# Designing a nanobody against a bacterial acetyltransferase

How does a binder cover a surface where greasy side chains lie among acidic, basic and neutral polar groups? That is the problem posed by this site on [ribosomal protein bS18]-alanine N-acetyltransferase from Gammaproteobacteria.

Target sequence: MSVERLSHEALDRVLALEAESSPYCWSRADWQSSLKSDDCFELLNEGQTMAVVAFSVVFDEANLLNIAVPVQAQRRGYARQLLQYCLNHYANNGIKHCFLEVRRSNAAAIALYEKLGFSVIGERKNYYPVTGGREDALVYICRLQQGESEDA

Starting nanobody (VHH): QVQLVESGGGLVQAGGSLRLSCAASGFTDRIGAMAWFRRAPGKEREFVAAIRSYDDRTYYADSVKGRFTISRDHAKNTVSLQMNSLRPEDTAVYYCAASNNFLANIRRPRDYDYWGQGTRVTVSA

Backbone model:
Amino acid sequence: MSVERLSHEALDRVLALEAESSPYCWSRADWQSSLKSDDCFELLNEGQTMAVVAFSVVFDEANLLNIAVPVQAQRRGYARQLLQYCLNHYANNGIKHCFLEVRRSNAAAIALYEKLGFSVIGERKNYYPVTGGREDALVYICRLQQGESEDA
Amino acid sequence: QVQLVESGGGLVQAGGSLRLSCAASGFTDRIGAMAWFRRAPGKEREFVAAIRSYDDRTYYADSVKGRFTISRDHAKNTVSLQMNSLRPEDTAVYYCAASNNFLANIRRPRDYDYWGQGTRVTVSA
């Protein structure tokens, strides 16, 4: 099990992977831009990609932009493993905060993020489209290196 | 709907100081960040400074760090930019911006939802 950075050469592979994992996929242009300008990683098990992730990094902040797990790899904790690796990586590289947004109704994802150290800091009313209307987004933060703050 | 109004621009000699202010009005309770950008003639807008609303963390472009200070009054929804040790290269139109997106890349102009009309700062040699 290893984590590797994705390069622009992974574009077609990542597009194919996300198309199998979600009804809401980034466009080719979104992935092309993110692979060029953002921090993109994959979790590998025996040479097979189990999860991919994209983060936007600016100053000491990281934003989780997208995460995908191929359908045959879902429900095996790969998203959690990849996210935990990235949070540790960022903590060791001077990033102080990580942010994400999640649908209010997504209790399973919320529970996962809270176990990873995220807590809610806000909401965006009617942010996500749903059938027949819109749904709120919750905004979460994880403060990185919190265990080390006692030394300061 | 948020409206932003800048003030405090003007002409100043190199080495001098100015204080810019930006008043926000409208539905401001969801603003996640406020920032100053600037645009010199013939150039694109560039990031100057930003402040995050959740804990007032501040960020600065390298070119202004140590000389400029951003601050925010949450009760009045105003943001200020104290500009000290001004140089001719600081000459620009300064724009106040606000984002209701906590995941905004605070350096990117397109990640800001609301913009003021700008206030001109001219620094003479």
């Amino acid at each position: 099990m290893s984590v590797e950075r994705l390069s622009h050469e992974a574009l077609d592979r990542v597009l194919a992977l996300e198309a199998e994992s979600s009804p809401y996929c980034w466009s080719r242009a979104d992935w092309q831009s993110s692979l060029k300008s953002d921090d993109c990683f994959e979790l590998l098990n025996e040479g097979q990609t189990m999860a991919v992730v994209a983060f936007s990094v600016v100053f000491d902040e990281a934003n989780l932009l997208n995460i995908a797990v191929p359908v045959q790899a879902q429900r095996r904790g790969y998203a959690r493993q990849l996210l935990q690796y990235c949070l540790n990586h960022y903590a060791n590289n001077g990033i102080k905060h990580c942010f994400l947004e999640v649908r209010r109704s997504n209790a399973a994802a919320i529970a996962l993020y809270e176990k990873l150290g995220f807590s809610v800091i806000g909401e965006r009313k009617n942010y996500y489209p749903v059938t027949g209307g819109r749904e709120d987004a919750l905004v979460y933060i994880c403060r990185l290196q919190q265990g080390e703050s006692e030394d300061a | 709907q948020v409206q932003l109004v800048e003030s405090g621009g003007g002409l100043v000699q190199a080495g001098g100081s100015l204080r810019l202010s930006c008043a926000a009005s409208g539905f401001t309770d969801r603003i996640g960040a406020m920032a100053w950008f600037r645009r010199a003639p013939g150039k694109e807008r560039e990031f100057v400074a930003a402040i995050r609303s959740y804990d007032d963390r501040t960020y600065y472009a390298d070119s202004v760090k140590g000389r400029f200070t951003i601050s925010r009054d949450h009760a009045k929804n105003t943001v200020s930019l104290q500009m000290n040790s001004l140089r001719p290269e600081d000459t620009a139109v300064y724009y106040c911006a606000a984002s209701n997106n906590f995941l905004a890349n605070i350096r990117r102009p397109r990640d800001y939802d609301y913009w003021g009309q700008g206030t001109r700062v001219t620094v003479s040699a």

Every structure and outcome here is computed, and none is measured in an experiment. Numbering runs sequentially along each chain, without an antibody scheme, and residues belong to the nanobody unless marked as the target's. Each step is compared with the running best, initially the starting design.

## CDR2 and CDR3 against the target's strands and loops

Step 1. Is there any binding benefit from Y59R+I106V?

Prediction: None; the pair is a large liability and is dropped. In CDR2, Y59 lies against target F59, D60 and E61 and hydrogen-bonds to both acids, while I106 in CDR3 also touches target F59. The variant cannot be placed reliably, so its contacts are unknown, and neither change can be blamed alone.

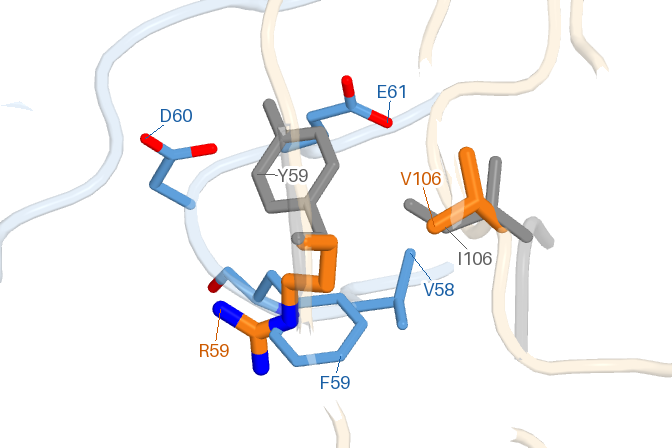
Y59R+I106V is laid onto the earlier pose by target V58, F59, D60 and E61, with old side chains gray, new ones orange and target residues blue. Each close-up shows one of several predicted models, with close polar atoms joined by dashes; the description keeps to bonds found in a majority of the models.

Step 2. Does F102K+L103F compromise binding?

Prediction: Yes, severely, so the start remains the running best. In CDR3, F102 meets target I121 and V139, while L103 nestles among target N63, F99, L100 and E101. No dependable pose emerges for the variant. A charge on a nonpolar patch or a ring in a tight space could each be responsible.

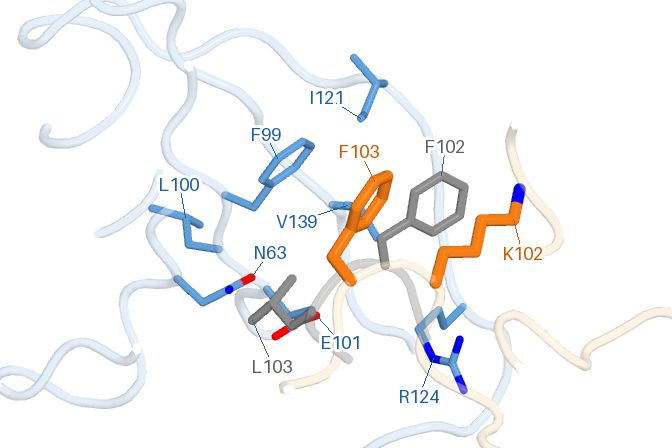
F102K+L103F is shown with target N63, F99, L100, E101, I121 and V139.

Step 3. What happens to binding with Y54L?

Prediction: It improves, and the change is kept. The CDR2 tyrosine contacts target F99, I121 and I141, whereas leucine meets target I121, G122 and V139. Hydrogen bonds appear from the R30 backbone to target R124 and from N105 to target S56. Against that, R30 nears the like-charged target R134, D55 loses its salt bridge to target R143, and Y59 leaves target D60. The smaller side chain may let the whole binder settle differently.

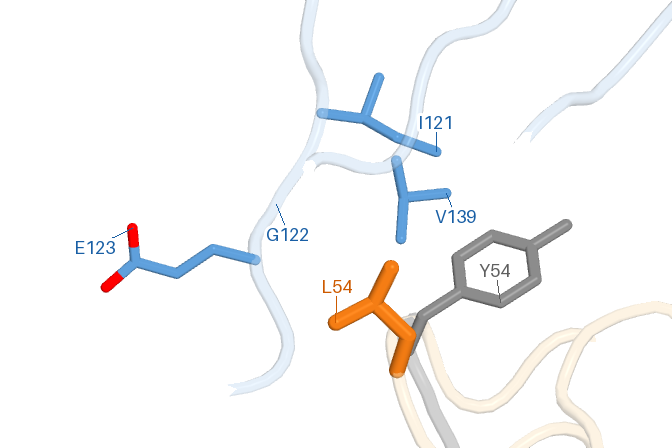
Y54L is shown by target I121, G122, E123 and V139, with the old binder laid onto the new pose.

Step 4. Does R57K+V107, the result of R57K+R107V, bring any binding benefit?

Prediction: Yes, a modelled benefit, and both changes carry forward. In CDR2, lysine keeps the salt bridge that R57 now makes with target E61 but gives up a hydrogen bond to target H97. In CDR3, valine covers target V58 and F59 as arginine does, without bringing a charge to these nonpolar groups. R52 also gains contact with target F99, and the L103 backbone bonds to target N63. The credit belongs to the pair.

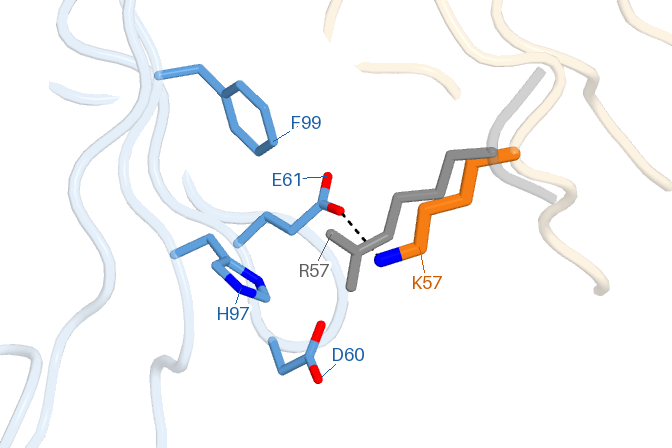
R57K is shown with target D60, E61, H97 and F99.

## The helix edge and the strand around target V58

Step 5. Is binding compromised by R108E?

Prediction: Yes, heavily, and R108 stays. This CDR3 arginine rests on target S37, hydrogen-bonds to its backbone and forms a salt bridge with target D38. Glutamate finds no lasting contact, plausibly because it cannot donate that bond and carries the same charge as the aspartate. The bonds from L103 to target N63 and from N105 to target S56 also disappear.

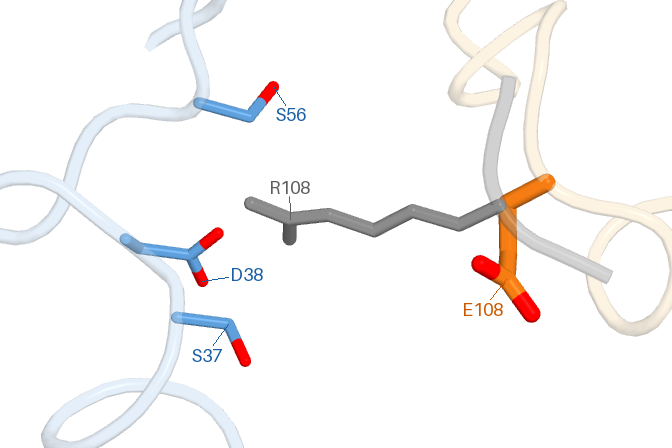
R108E is shown with target S37, D38 and S56.

Step 6. What happens to binding if we go with Y59V+N105I?

Prediction: It gets much weaker, and neither change is kept. Y59 hydrogen-bonds to target E61 and touches target F59, while N105 in CDR3 bonds to target S56 and touches target V58. Neither new side chain can hydrogen-bond, which may matter, but the variant's placement is too uncertain to show what it touches.

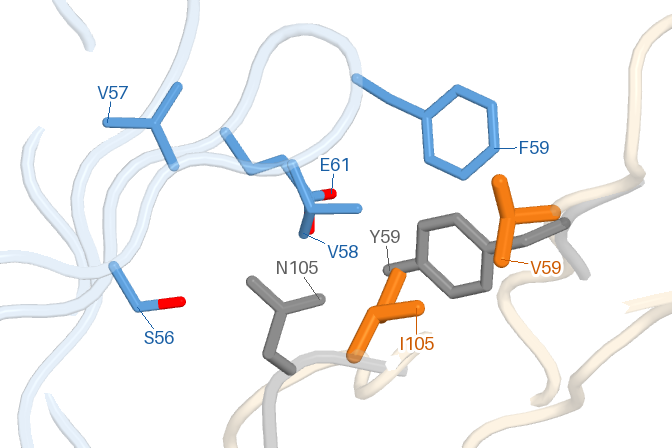
Y59V+N105I is laid onto the earlier pose by target S56, V57, V58, F59 and E61.

## CDR1 and CDR2 near target R124 and E61

Step 7. Does binding gain anything from G32A?

Prediction: Yes, a benefit is expected, and A32 joins the running best. Both glycine and alanine at this CDR1 position only graze target R124, although F102 picks up contact with target E101. The local contacts do not explain the gain; alanine might help by limiting the loop's flexibility.

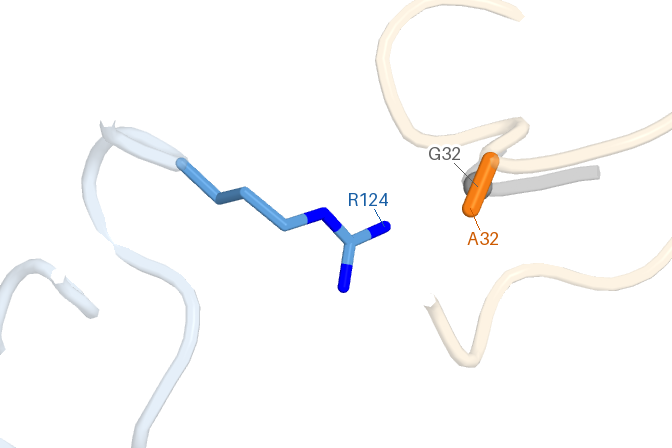
G32A is shown beside target R124.

Step 8. Does R52Y weaken binding?

Prediction: Yes, greatly, so it is set aside. R52 in CDR2 forms a salt bridge with target E61 and leans on target F99. Tyrosine merely brushes the glutamate, and F102 loses target E101. A rigid, neutral ring seems a poor substitute for a flexible chain with a positive tip.

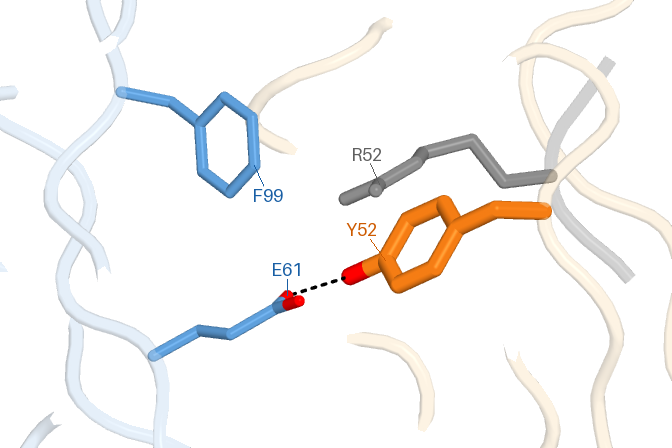
R52Y is shown with target E61 and F99.

## Along the target from S37 to E61

Step 9. How does binding respond to N105D?

Prediction: It falls sharply, and N105 is retained. In the running best, asparagine hydrogen-bonds to target S56 and the backbone of target V57 while touching target V58. Aspartate loses these contacts and puts a negative charge near target D38. The two side chains have similar shapes, which points to the charge or the missing amide donor as the cause.

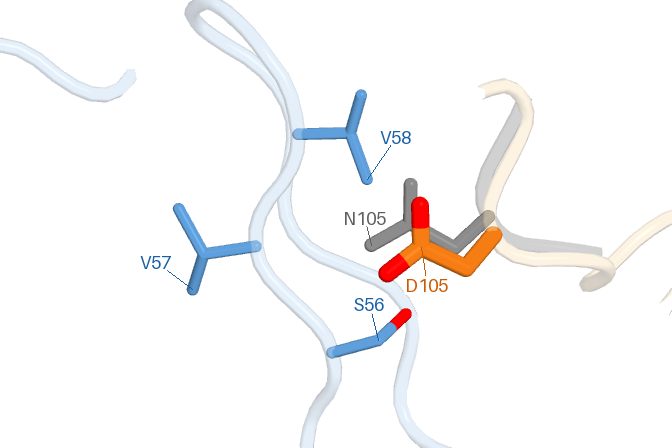
N105D is shown with target S56, V57 and V58.

Step 10. Is there any binding benefit from R52G?

Prediction: None; it is a major liability and is not kept. Glycine gives up target E61 and F99, and R30 loses its bonds to target R124 and N126. L54 reaches target F99, apparently without compensating. Together with the tyrosine result, this suggests that position 52 needs arginine's reach and charge.

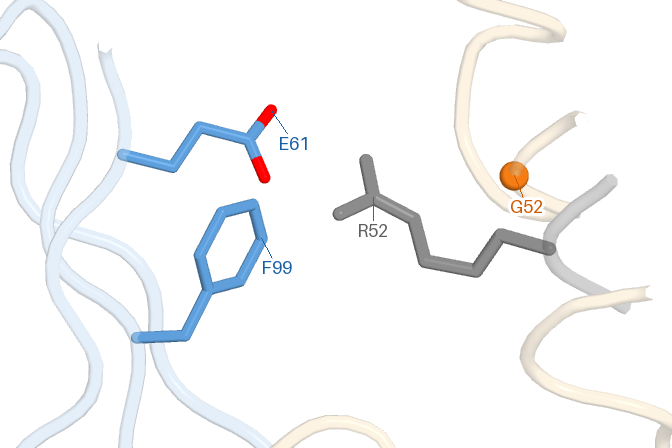
R52G is shown with target E61 and F99.

Step 11. Does R108Y compromise binding?

Prediction: Yes, markedly, and the running best stands. Tyrosine only skims target S37, with neither the backbone hydrogen bond nor the salt bridge to target D38. Since a neutral replacement also fares badly, repulsion is probably not the whole explanation for the glutamate result.

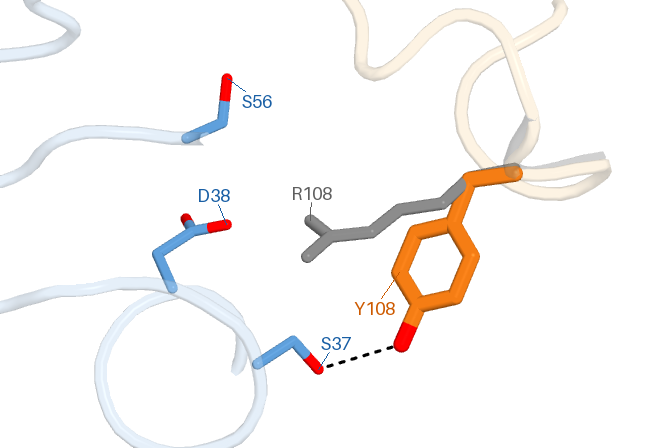
R108Y is shown with target S37, D38 and S56.

Step 12. What does N105M do to binding?

Prediction: Binding becomes far weaker, and the change is dropped. Methionine still touches target S56 and V58 but makes neither of asparagine's hydrogen bonds. Nearby, L103 loses its bond to target N63, and I106 lifts off target V58 and F59. Nonpolar bulk appears unable to replace a compact amide here.

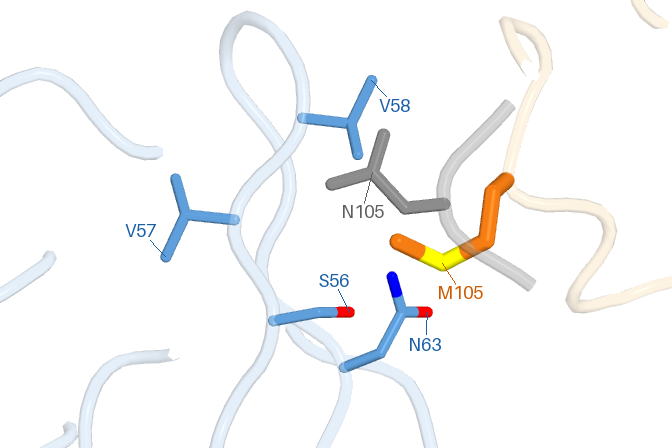
N105M is shown with target S56, V57, V58 and N63.

## The CDR3 face

Step 13. Does L103H offer any binding benefit?

Prediction: None; the cost is large, and leucine stays. L103 fits among target N63, L65, F99, L100 and E101. Histidine loses target F99 and N63, including the backbone hydrogen bond, although N101 gains a bond to target Y127. A flat, polar ring probably suits this partly hydrophobic recess less well than a branched aliphatic chain.

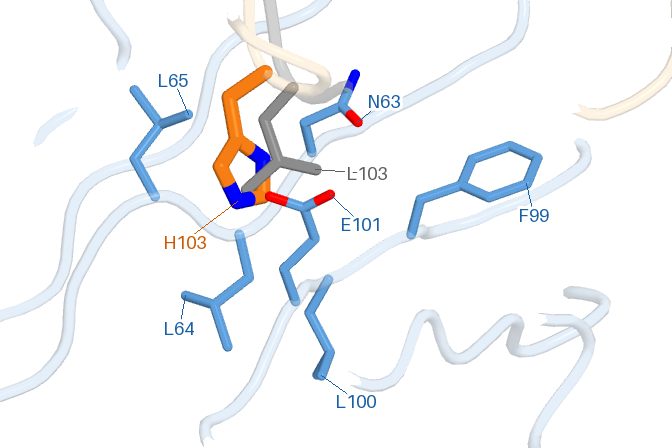
L103H is shown with target N63, L64, L65, F99, L100 and E101.

Step 14. Does binding suffer with V107F?

Prediction: Yes, badly, so valine remains. Both residues contact target V58 and F59, but with phenylalanine, framework F47 loses target F59, and the bonds from L103 to target N63 and from N105 to target S56 vanish. Because the long but flexible arginine also fits here, the trouble may be the ring's rigid bulk.

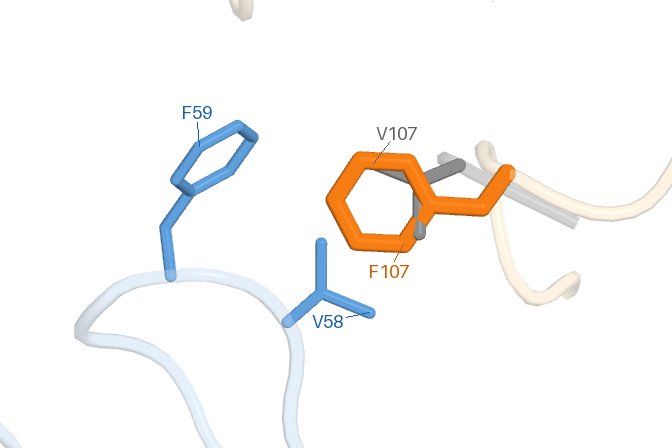
V107F is shown with target V58 and F59.

Step 15. What happens to binding with N100Q+I106W?

Prediction: It weakens greatly, and both CDR3 changes are discarded. Q100 preserves the backbone hydrogen bond to target R124. Tryptophan trades isoleucine's close fit on target V58 and F59 for glancing contact with target V58 and E61. That makes I106W the likelier cause, though no variant isolates it.

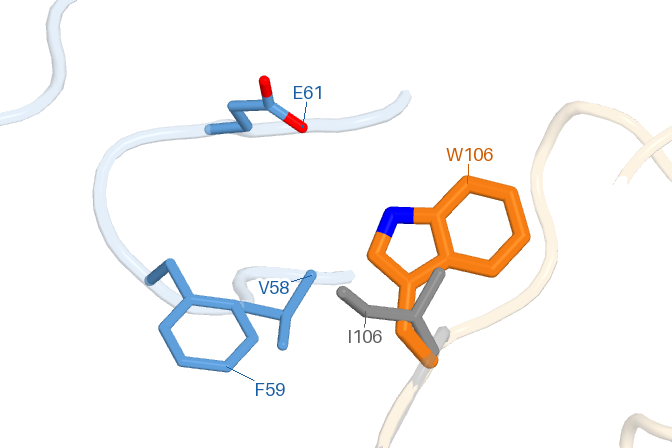
I106W is shown with target V58, F59 and E61.

Step 16. Is there any binding benefit from R108S+R110N?

Prediction: None; the pair is a serious liability, and both CDR3 arginines stay. R108 engages target S37 and D38, and R110 hydrogen-bonds to target S37. Neither replacement holds on to the target, presumably for lack of reach and charge. The share due to R110N is unknown.

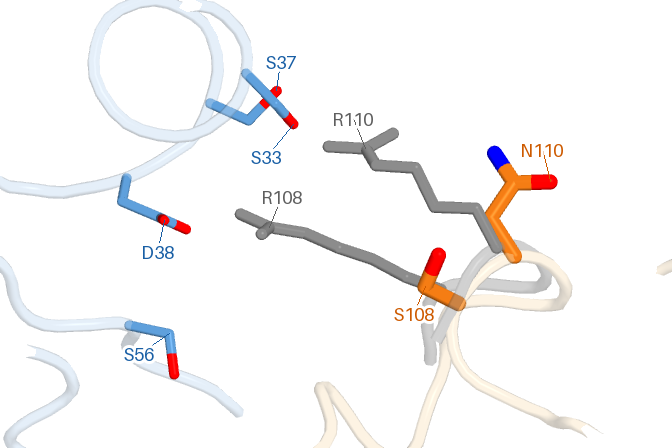
R108S+R110N is shown with target S33, S37, D38 and S56.

## The whole interface

The overall best design carries G32A+Y54L+R57K+R107V and is predicted to bind far better than the start, with a confidently modelled interface.

Final sequence: QVQLVESGGGLVQAGGSLRLSCAASGFTDRIAAMAWFRRAPGKEREFVAAIRSLDDKTYYADSVKGRFTISRDHAKNTVSLQMNSLRPEDTAVYYCAASNNFLANIVRPRDYDYWGQGTRVTVSA

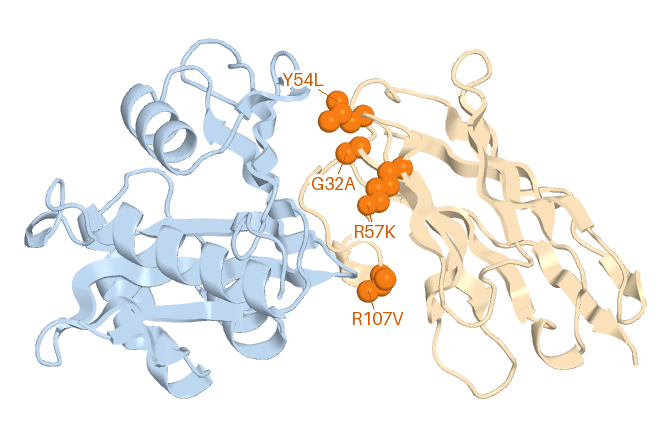
The final complex is shown with the target pale blue, the binder pale orange and side chains that differ from the start as orange spheres.

The predictions favor a nonpolar CDR3 core: leucine at 103 in the recess by target L65 and F99, and compact aliphatic residues at 106 and 107 over target V58 and F59. The aromatics F102 and Y59 flank this core, though each is changed only as part of a pair. Leucine is preferred to tyrosine at 54, near target I121, and alanine to glycine at 32.

Around the core, they favor matched polar partners: arginine at 52 for target E61, which K57 and Y59 also engage; asparagine at 105 for target S56 and V57; and arginine at 108 for target S37 and D38. They disfavor replacing either arginine, placing an acid at 105 or 108 near target D38, making 105 nonpolar, and introducing rings at 103, 107 and probably 106.